Biochemist: The target is a bacterial MaoC family dehydratase: MLDRTLIGHRFPPFQVELEKGRLRLFAKAIGETNPIYTDEDAARTAGYRSLPMPPTYPFCLGKDIPDPFDTLHLFGLDFAEILHGEQSFRYRLPACAGDTLYGQKRVSDIYARKNGALEFIVVVTEFKDGEGRVVCEAEQTIVVQRRAGS

The starting design is an 87-residue minibinder: SAPYDKPIRVILVLLLRPLTRRELEELALRLAREAMGGEEPTHRLFNVVSPEDAEELGIAAVGRFRFPSDTEVFVIFIPDGVSVKDD

The predicted pose of the binder on its target:
């Protein structure tokens, strides 16, 4: 059983600058063909200051944090106990290359289904700009199942 | 403006052992179908990320699948010290 007293746990905050090079690499990795994500002139013509974040890019943010598997470590989970993760994003404001985002992750919920056979950890990362405005919220749901014969 | 008004779902997969491009693509499609209740995608794309870019991004491969409902499902493979191998 997952420790439900960890609901509300906050991880160390972090910051990241959106860099044109990484935005282009990510756009390439996801097969994004819209030129606003790789060509600054196209982005500016569309009304952006520079290259905007592509869809799902917040997944990549914080790669230099000390513990990228901090949620698993907090709950003492083995990778083999994870069926999969799912993420969703809520975008509030645009963000472009050159912006700095300030992120903080928290455990939002812990619940069980199928009489405890499946357990779920919901973590939310909130990203703010330099003026404290929320740019994006990334919600990750982690599905936990004990291995048979553990 | 929010260019992502359409539904986007992301499935994250930890690679626990090396898999080929074909194996990853098949797994990605299966997971996307399952997430969408068995519906077939109308468009699909699968990319294996170069080792250098994977190191930078923390992504080994990406599948993108669009469905009739206009939902797009991404399946993102996380390398966890394992790389995609040749078929």
């Amino acid at each position: 059983m997952l420790d439900r007293t960890l609901i509300g746990h906050r991880f160390p905050p972090f910051q990241v600058e959106l860099e044109k090079g990484r935005l282009r690499l990510f756009a390439k990795a996801i097969g994004e063909t819209n030129p606003i994500y790789t060509d600054e002139d196209a982005a500016r013509t569309a009304g952006y200051r520079s290259l905007p974040m592509p869809p799902t890019y917040p997944f990549c943010l914080g790669k230099d944090i000390p513990d990228p598997f901090d949620t698993l470590h907090l709950f003492g989970l083995d990778f083999a106990e994870i069926l999969h993760g799912e993420q969703s994003f809520r975008y509030r404001l645009p963000a472009c290359a050159g912006d700095t985002l300030y992120g903080q992750k928290r455990v939002s919920d812990i619940y069980a289904r199928k009489n405890g056979a499946l357990e779920f950890i919901v973590v939310v990362t909130e990203f703010k700009d330099g003026e404290g405005r929320v740019v994006c919220e990334a919600e990750q749901t982690i599905v936990v199942q004990r291995r048979a014969g553990s | 403006s929010a260019p992502y008004d359409k539904p986007i779902r992301v499935i994250l997969v930890l690679l626990l052992r090396p898999l080929t491009r074909r194996e990853l693509e098949e797994l990605a499609l299966r997971l996307a179908r399952e997430a969408m209740g068995g519906e077939e995608p109308t468009h699909r794309l699968f990319n294996v990320v170069s080792p250098e870019d994977a190191e930078e991004l923390g992504i080994a491969a990406v599948g993108r699948f669009r469905f009739p409902s206009d939902t797009e499902v991404f399946v993102i493979f996380i390398p966890d010290g394992v790389s995609v191998k040749d078929d």

How does it sit on the target?

Structural biologist: Its first strand pairs with a target strand, binder V10 and L12 making backbone hydrogen bonds to target Q87 and G85. Its sheet and second helix cover a hydrophobic patch including target L25, F26, I30 and F59, with salt bridges around the edges. All structures and outcomes here are computed, so any shift in binding is a prediction rather than a measurement.

Biochemist: What do you predict L12F with N47L does to target engagement?

Structural biologist: Probably much weaker engagement. Binder F12 keeps the backbone bond to target G85 and still lies against F59. Binder L47 touches target I30 but gives up asparagine's hydrogen bonds to the backbone of target K28 and A29. Crowding or lost polar bonds could be responsible, and this variant can't separate them.

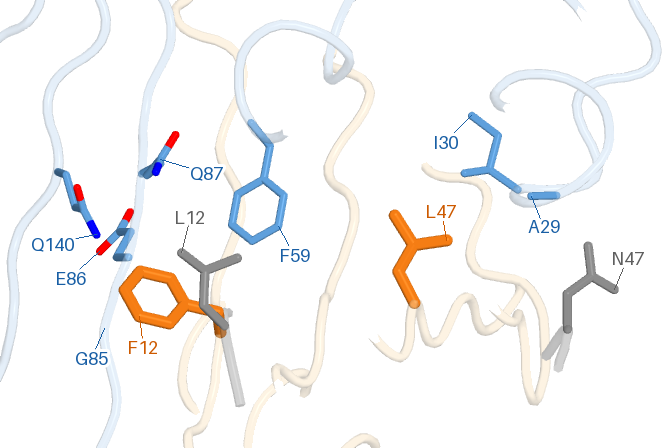
Binder changes L12F and N47L near target A29, I30, F59 and G85, with old side chains gray, new ones orange and target residues blue. Only one of the repeated predictions is pictured each time, with dashes for its possible hydrogen bonds; a bond that most other predictions lack is treated as absent in the text.

Biochemist: Is Y4L with L45Y likely to make the binder stickier?

Structural biologist: No, likely far less sticky. In the baseline, binder loop residue Y4 hydrogen-bonds to the backbone of target M53 and rests on P54, P55 and Y91, while binder L45, in the second strand, meets target G31. The variant can't be placed reliably, so its contacts offer no explanation.

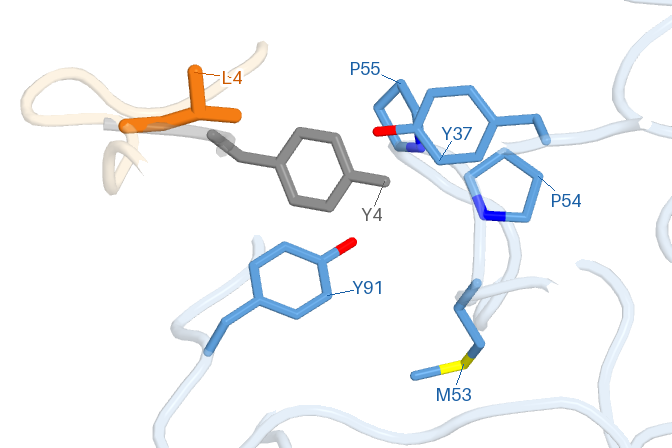
Binder change Y4L near target M53, P54, P55 and Y91, with the variant laid onto the earlier design's pose.

Biochemist: Is the variant with R9Y and I76E worse at binding than the baseline?

Structural biologist: Yes, it's predicted to be worse. In the binder's first strand, R9 trades its salt bridge with target E86 for a tyrosine contact with S88. In the fourth strand, I76 leans on target F59, whereas glutamate only grazes F26, T56 and F59. Losing a charge pair and putting a charge beside aromatic rings could both hurt.

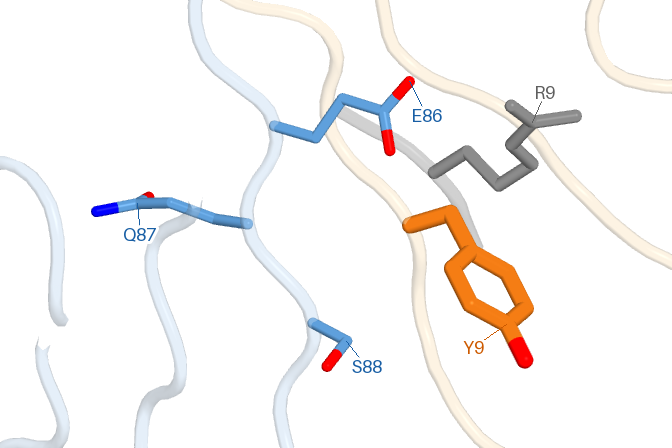
Binder change R9Y beside target E86, Q87 and S88.

Biochemist: Would L14V with V49L be expected to raise or lower binding?

Structural biologist: Raise it, most likely, and this becomes the baseline. Binder strand position 14 still meets target F79, and loop position 49 still meets target A29. Binder D53 leaves its salt bridge with target K28 and settles against L25. The longer L49 may fit more snugly, but the contacts don't clearly explain the gain.

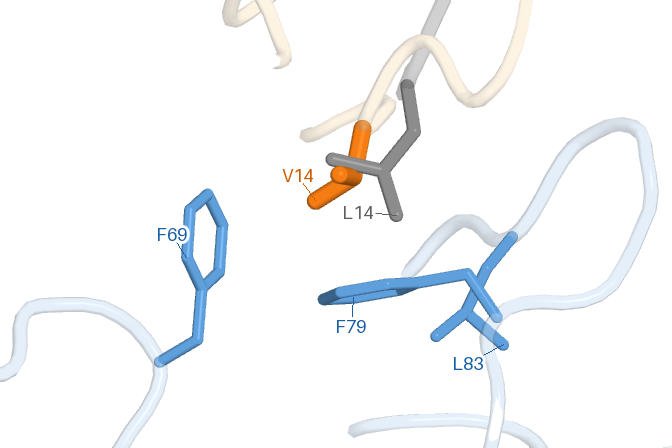
Binder change L14V near target F69, F79 and L83.

Biochemist: Is it a worse binder after Y4A and K6Q?

Structural biologist: Yes, it's predicted to bind far worse. Binder Y4 lies against target P55 and Y91 in the baseline, while its loop neighbour K6 has no lasting contact. Removing the ring might loosen that corner, but with paired changes and no dependable arrangement for the variant, the cause stays open.

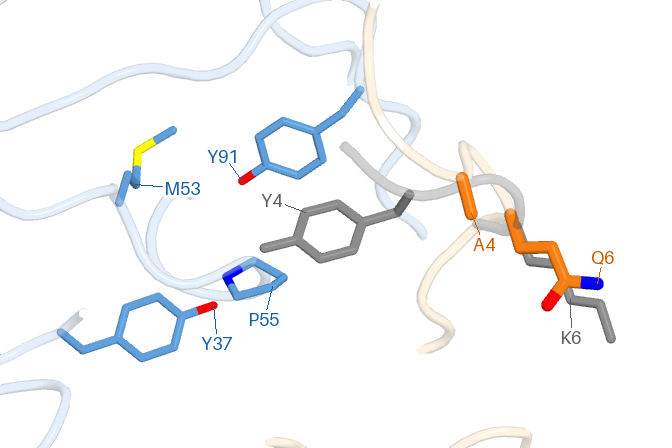
Binder changes Y4A and K6Q with target Y37, M53, P55 and Y91.

Biochemist: Predict the consequence of R17N with I76K for engagement.

Structural biologist: Probably much weaker engagement. Binder R17 sits in a loop without a steady partner, whereas I76 touches target F59. No trustworthy pose emerges, so I can only infer that lysine, like glutamate, suits this greasy patch poorly: burying either charge means stripping away its water.

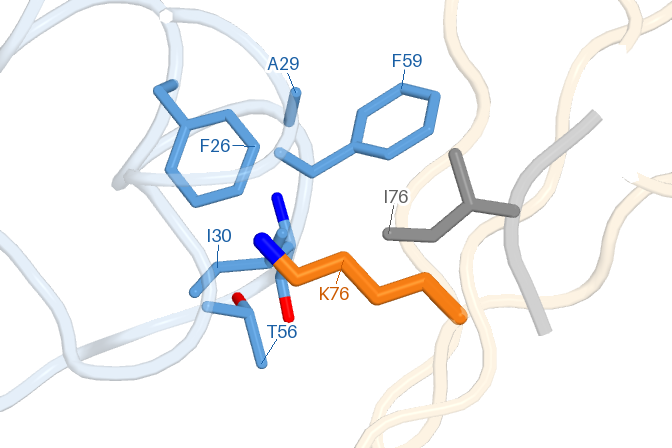
Binder change I76K near target F26, I30, T56 and F59, with the variant laid onto the earlier design's pose.

Biochemist: Are R9L and D53V likely to make it stickier?

Structural biologist: No, likely less sticky. Binder L9 still touches target E86 but can't form arginine's salt bridge. Binder V53, in the second helix, meets target L25 as aspartate does. The missing charge is a plausible cause, though valine is also a poor helix former.

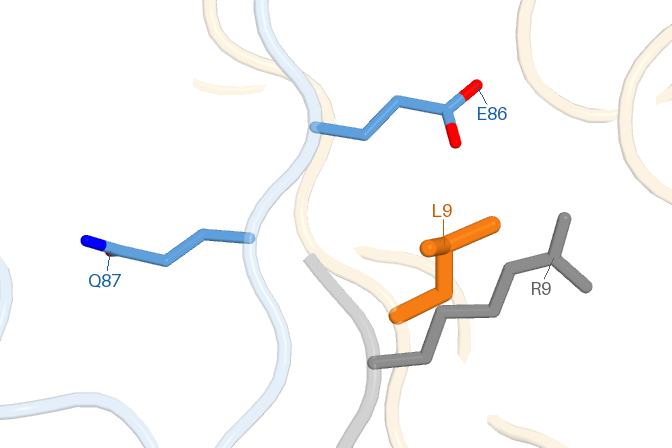
Binder change R9L beside target E86 and Q87.

Biochemist: Is the S1M and I11Y variant worse at binding than the baseline?

Structural biologist: Yes, worse in the prediction. Both binder positions go from glancing contact to fuller packing, the terminal M1 against target Y48 and the strand residue Y11 against target H84 and E86. However, binder I8 comes off target P55. Accommodating the larger side chains may disturb the existing fit.

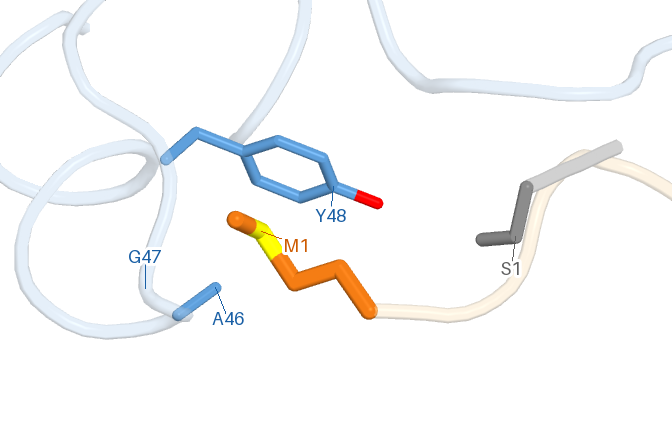
Binder change S1M near target A46, G47 and Y48, with the old binder laid onto the new pose.

Biochemist: Would I76F be expected to raise or lower binding?

Structural biologist: Raise it, most likely. Where isoleucine reaches only target F59, binder F76 contacts target F26, I30, T56 and F59. This change comes alone, so it earns the credit. The larger, uncharged ring seems to fill a hydrophobic hollow between the target's phenylalanines. F76 joins V14 and L49 in the baseline.

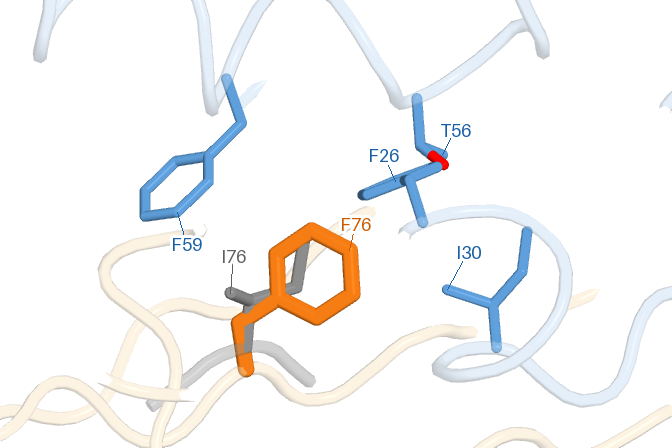
Binder change I76F among target F26, I30, T56 and F59.

Biochemist: Is it a worse binder after R9I?

Structural biologist: Yes, its modelled binding is worse. The salt bridge to target E86 disappears, isoleucine merely brushes target Q87, and binder I8 loses target P55. This isolates position 9 and suggests, in line with the tyrosine and leucine variants, that a positive charge suits this spot.

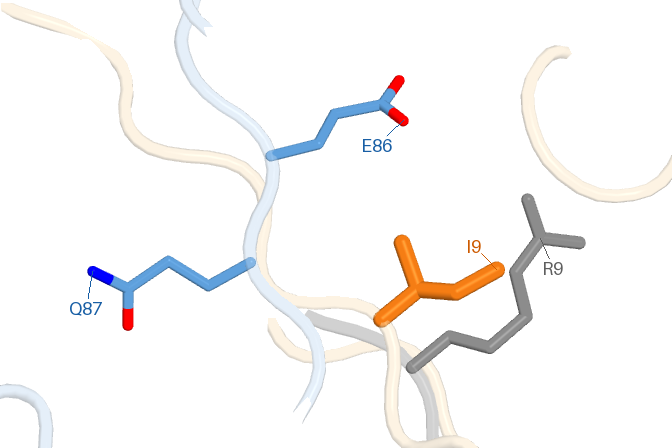
Binder change R9I beside target E86 and Q87.

Biochemist: What would R9K with I59W do to engagement?

Structural biologist: Probably little, so the baseline stays. Binder loop residue W59 keeps target F26 and F59 and adds A29 and I30, but binder K9 doesn't bridge to target E86, and binder L57 loses target C60. Lysine's charge may suffice without the bridge, or tryptophan may offset a loss.

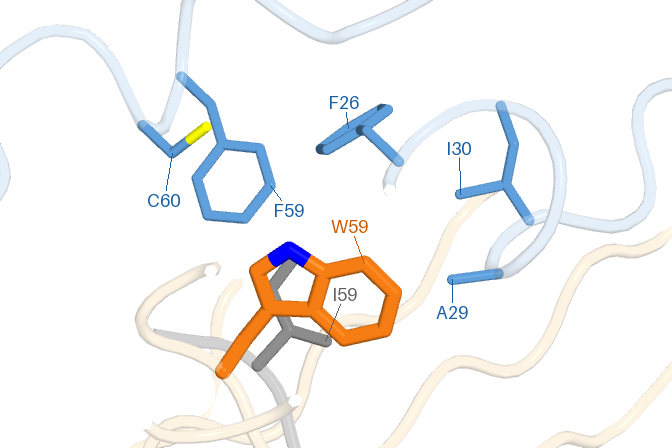
Binder change I59W among target F26, A29, I30, F59 and C60.

Biochemist: Is Y4E with V62W likely to make it stickier?

Structural biologist: No, likely far less sticky. Binder E4 keeps none of tyrosine's hold on target M53, P55 and Y91. In the third strand, binder W62 spreads from target I30 onto A29 and G31, hydrogen-bonding to the A29 backbone while binder N47 loses its own bond there. Either the detached loop residue or the intruding bulk could be costly.

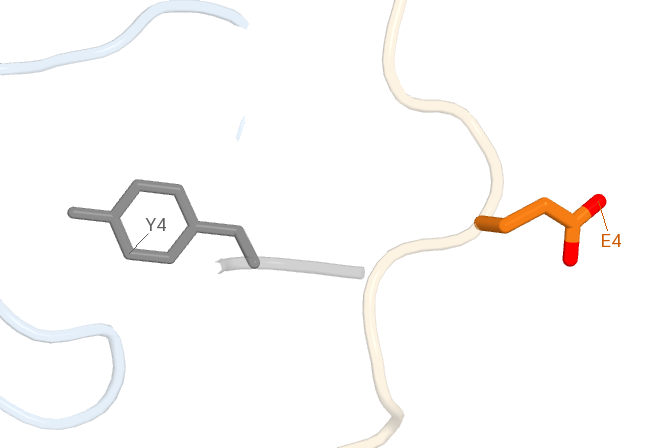
Binder change Y4E, with the old binder laid onto the new pose and no target residues drawn.

Biochemist: Is the Y4P and H43D variant worse at binding than the baseline?

Structural biologist: No, they're predicted to be comparable, and neither change is kept. Binder P4 loses the hydrogen bond to target M53 and only skims Y91. Binder position 43, in the second strand, has no steady contact either way. So tyrosine at position 4 appears dispensable in this setting, despite its contacts.

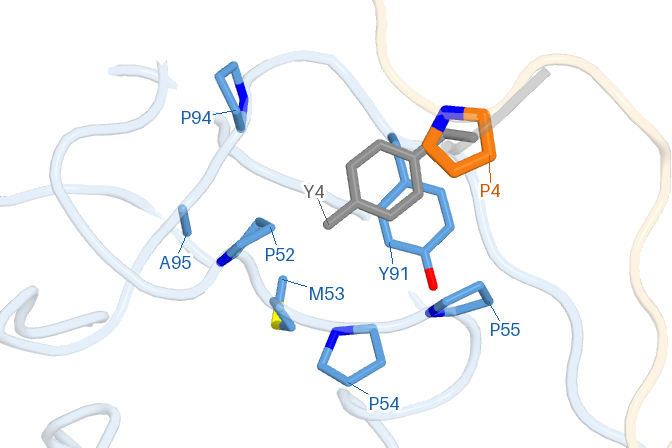
Binder change Y4P near target M53, P55, Y91 and P94.

Biochemist: Would you expect I11L to raise or lower binding?

Structural biologist: Neither; it would likely leave binding about the same, and the baseline stands. Binder I11 hardly reaches target G85, while leucine rests against E86. A similar hydrophobic side chain beside a charged residue presumably has little to add.

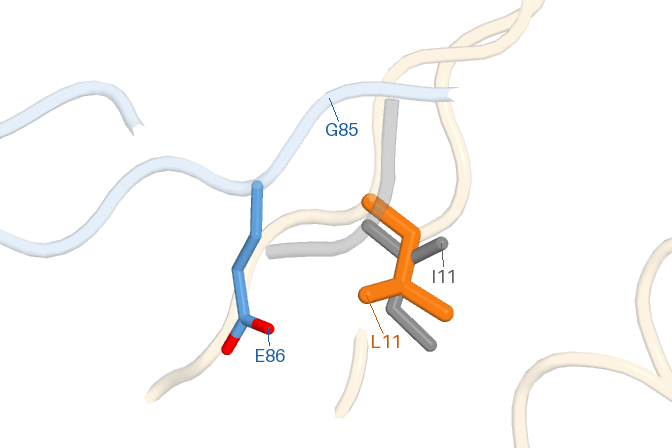
Binder change I11L beside target G85 and E86.

Biochemist: Is it a worse binder after Y4L and D53N?

Structural biologist: No, it's expected to bind about the same, so the baseline holds. Binder L4 retains target Y91 but not M53 or P55, and binder N53 still meets target L25. The earlier large drop with Y4L may therefore owe more to L45Y, although the baselines differ too.

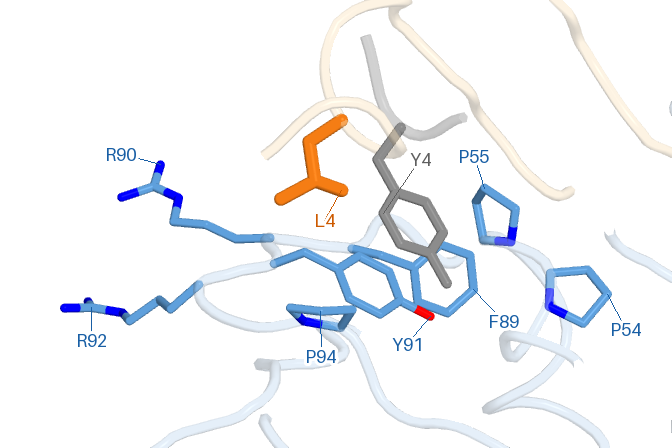
Binder change Y4L near target P55, F89, Y91 and P94.

Biochemist: Predict the effect of V10Y with E56D on engagement.

Structural biologist: Probably weaker engagement. Binder Y10 keeps valine's contacts with target T56, Q87 and F89 and adds a hydrogen bond to Q87. In the second helix, binder D56 preserves the salt bridge to target R22. Yet binder L12 loses packing against target G85 and Q140, and binder L57 loses target C60. The bulky ring or the shorter acid may strain its neighbours.

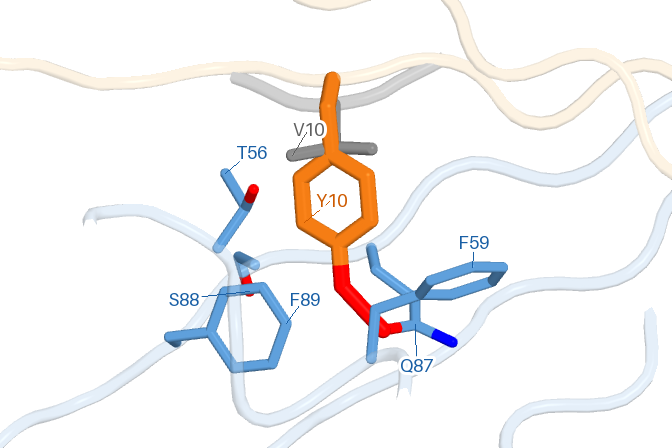
Binder change V10Y among target T56, F59, Q87 and F89.

Biochemist: Is R64Y likely to make the binder stickier?

Structural biologist: No, likely unchanged, and it isn't carried forward. Binder R64, in the third strand, hydrogen-bonds to the backbone of target I30 and pairs with E32, while tyrosine finds no stable partner. The contacts don't explain this tolerance; perhaps those polar bonds barely repay the cost of displacing water.

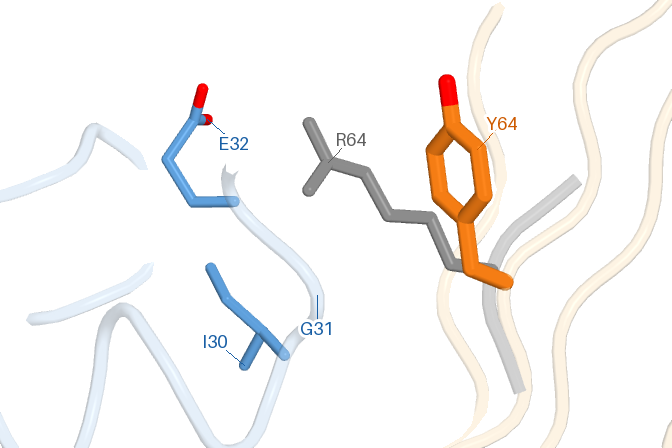
Binder change R64Y near target I30, G31 and E32.

Biochemist: Is the V14L and D80M variant worse at binding than the baseline?

Structural biologist: No, it's predicted to be better, and both changes are kept. Binder position 14 returns to leucine, reaching target I82 as well as F79. Binder loop residue M80 contacts target F69 and F79, where aspartate meets only F79. A flexible, nonpolar side chain plausibly suits those rings better than a charge, but neither change is isolated.

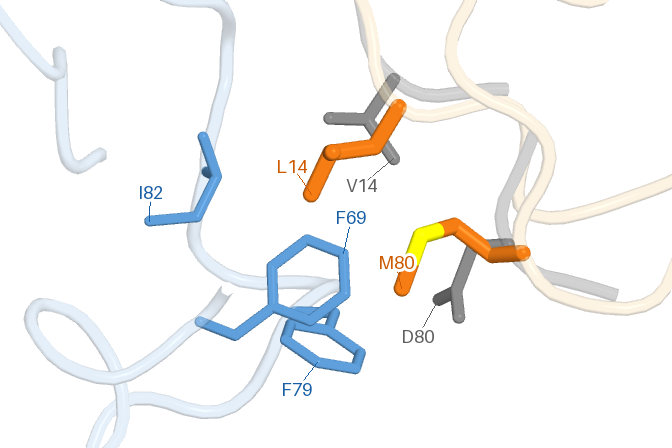
Binder changes V14L and D80M near target F69, F79 and I82.

Biochemist: Which design comes out best overall?

Structural biologist: That one, with predicted binding far better than the start's. It differs from the start by V49L, I76F and D80M: SAPYDKPIRVILVLLLRPLTRRELEELALRLAREAMGGEEPTHRLFNVLSPEDAEELGIAAVGRFRFPSDTEVFVFFIPMGVSVKDD

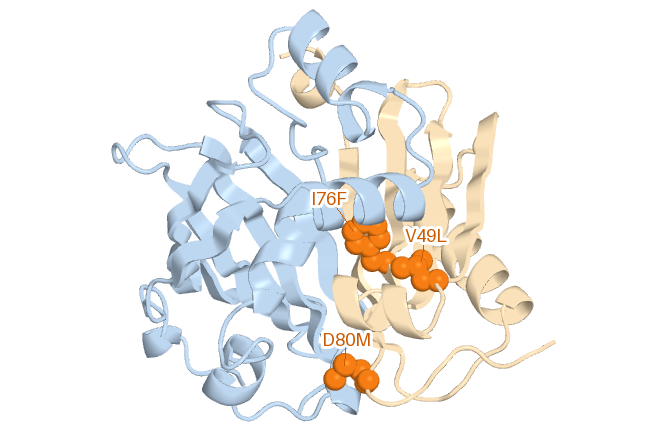
The whole final complex, with the target pale blue, the binder pale orange and the side chains that differ from the start as orange spheres.

Biochemist: So what does this target want from a binder?

Structural biologist: The predictions favor a paired strand beside well-fitted hydrophobic packing. Binder V10 and L12 hold the strand against target Q87 and G85. The clearest side-chain preferences are phenylalanine at binder position 76, facing target F26, I30, T56 and F59, and arginine at position 9, facing target E86. With less certainty, they favor nonpolar binder L14 and M80 around target F79, and binder L49 against target A29.

They argue against hydrophobic replacements for binder R9 and, from paired changes only, against a charge at position 76 or large aromatics at 10, 12, 45 and 62. Binder position 64 tolerates tyrosine and 11 tolerates leucine. Position 4 accepts proline or leucine in some settings, though the variants carrying alanine or glutamate there fare badly. Extra contacts at one position often bring no predicted gain when neighbouring residues lose theirs.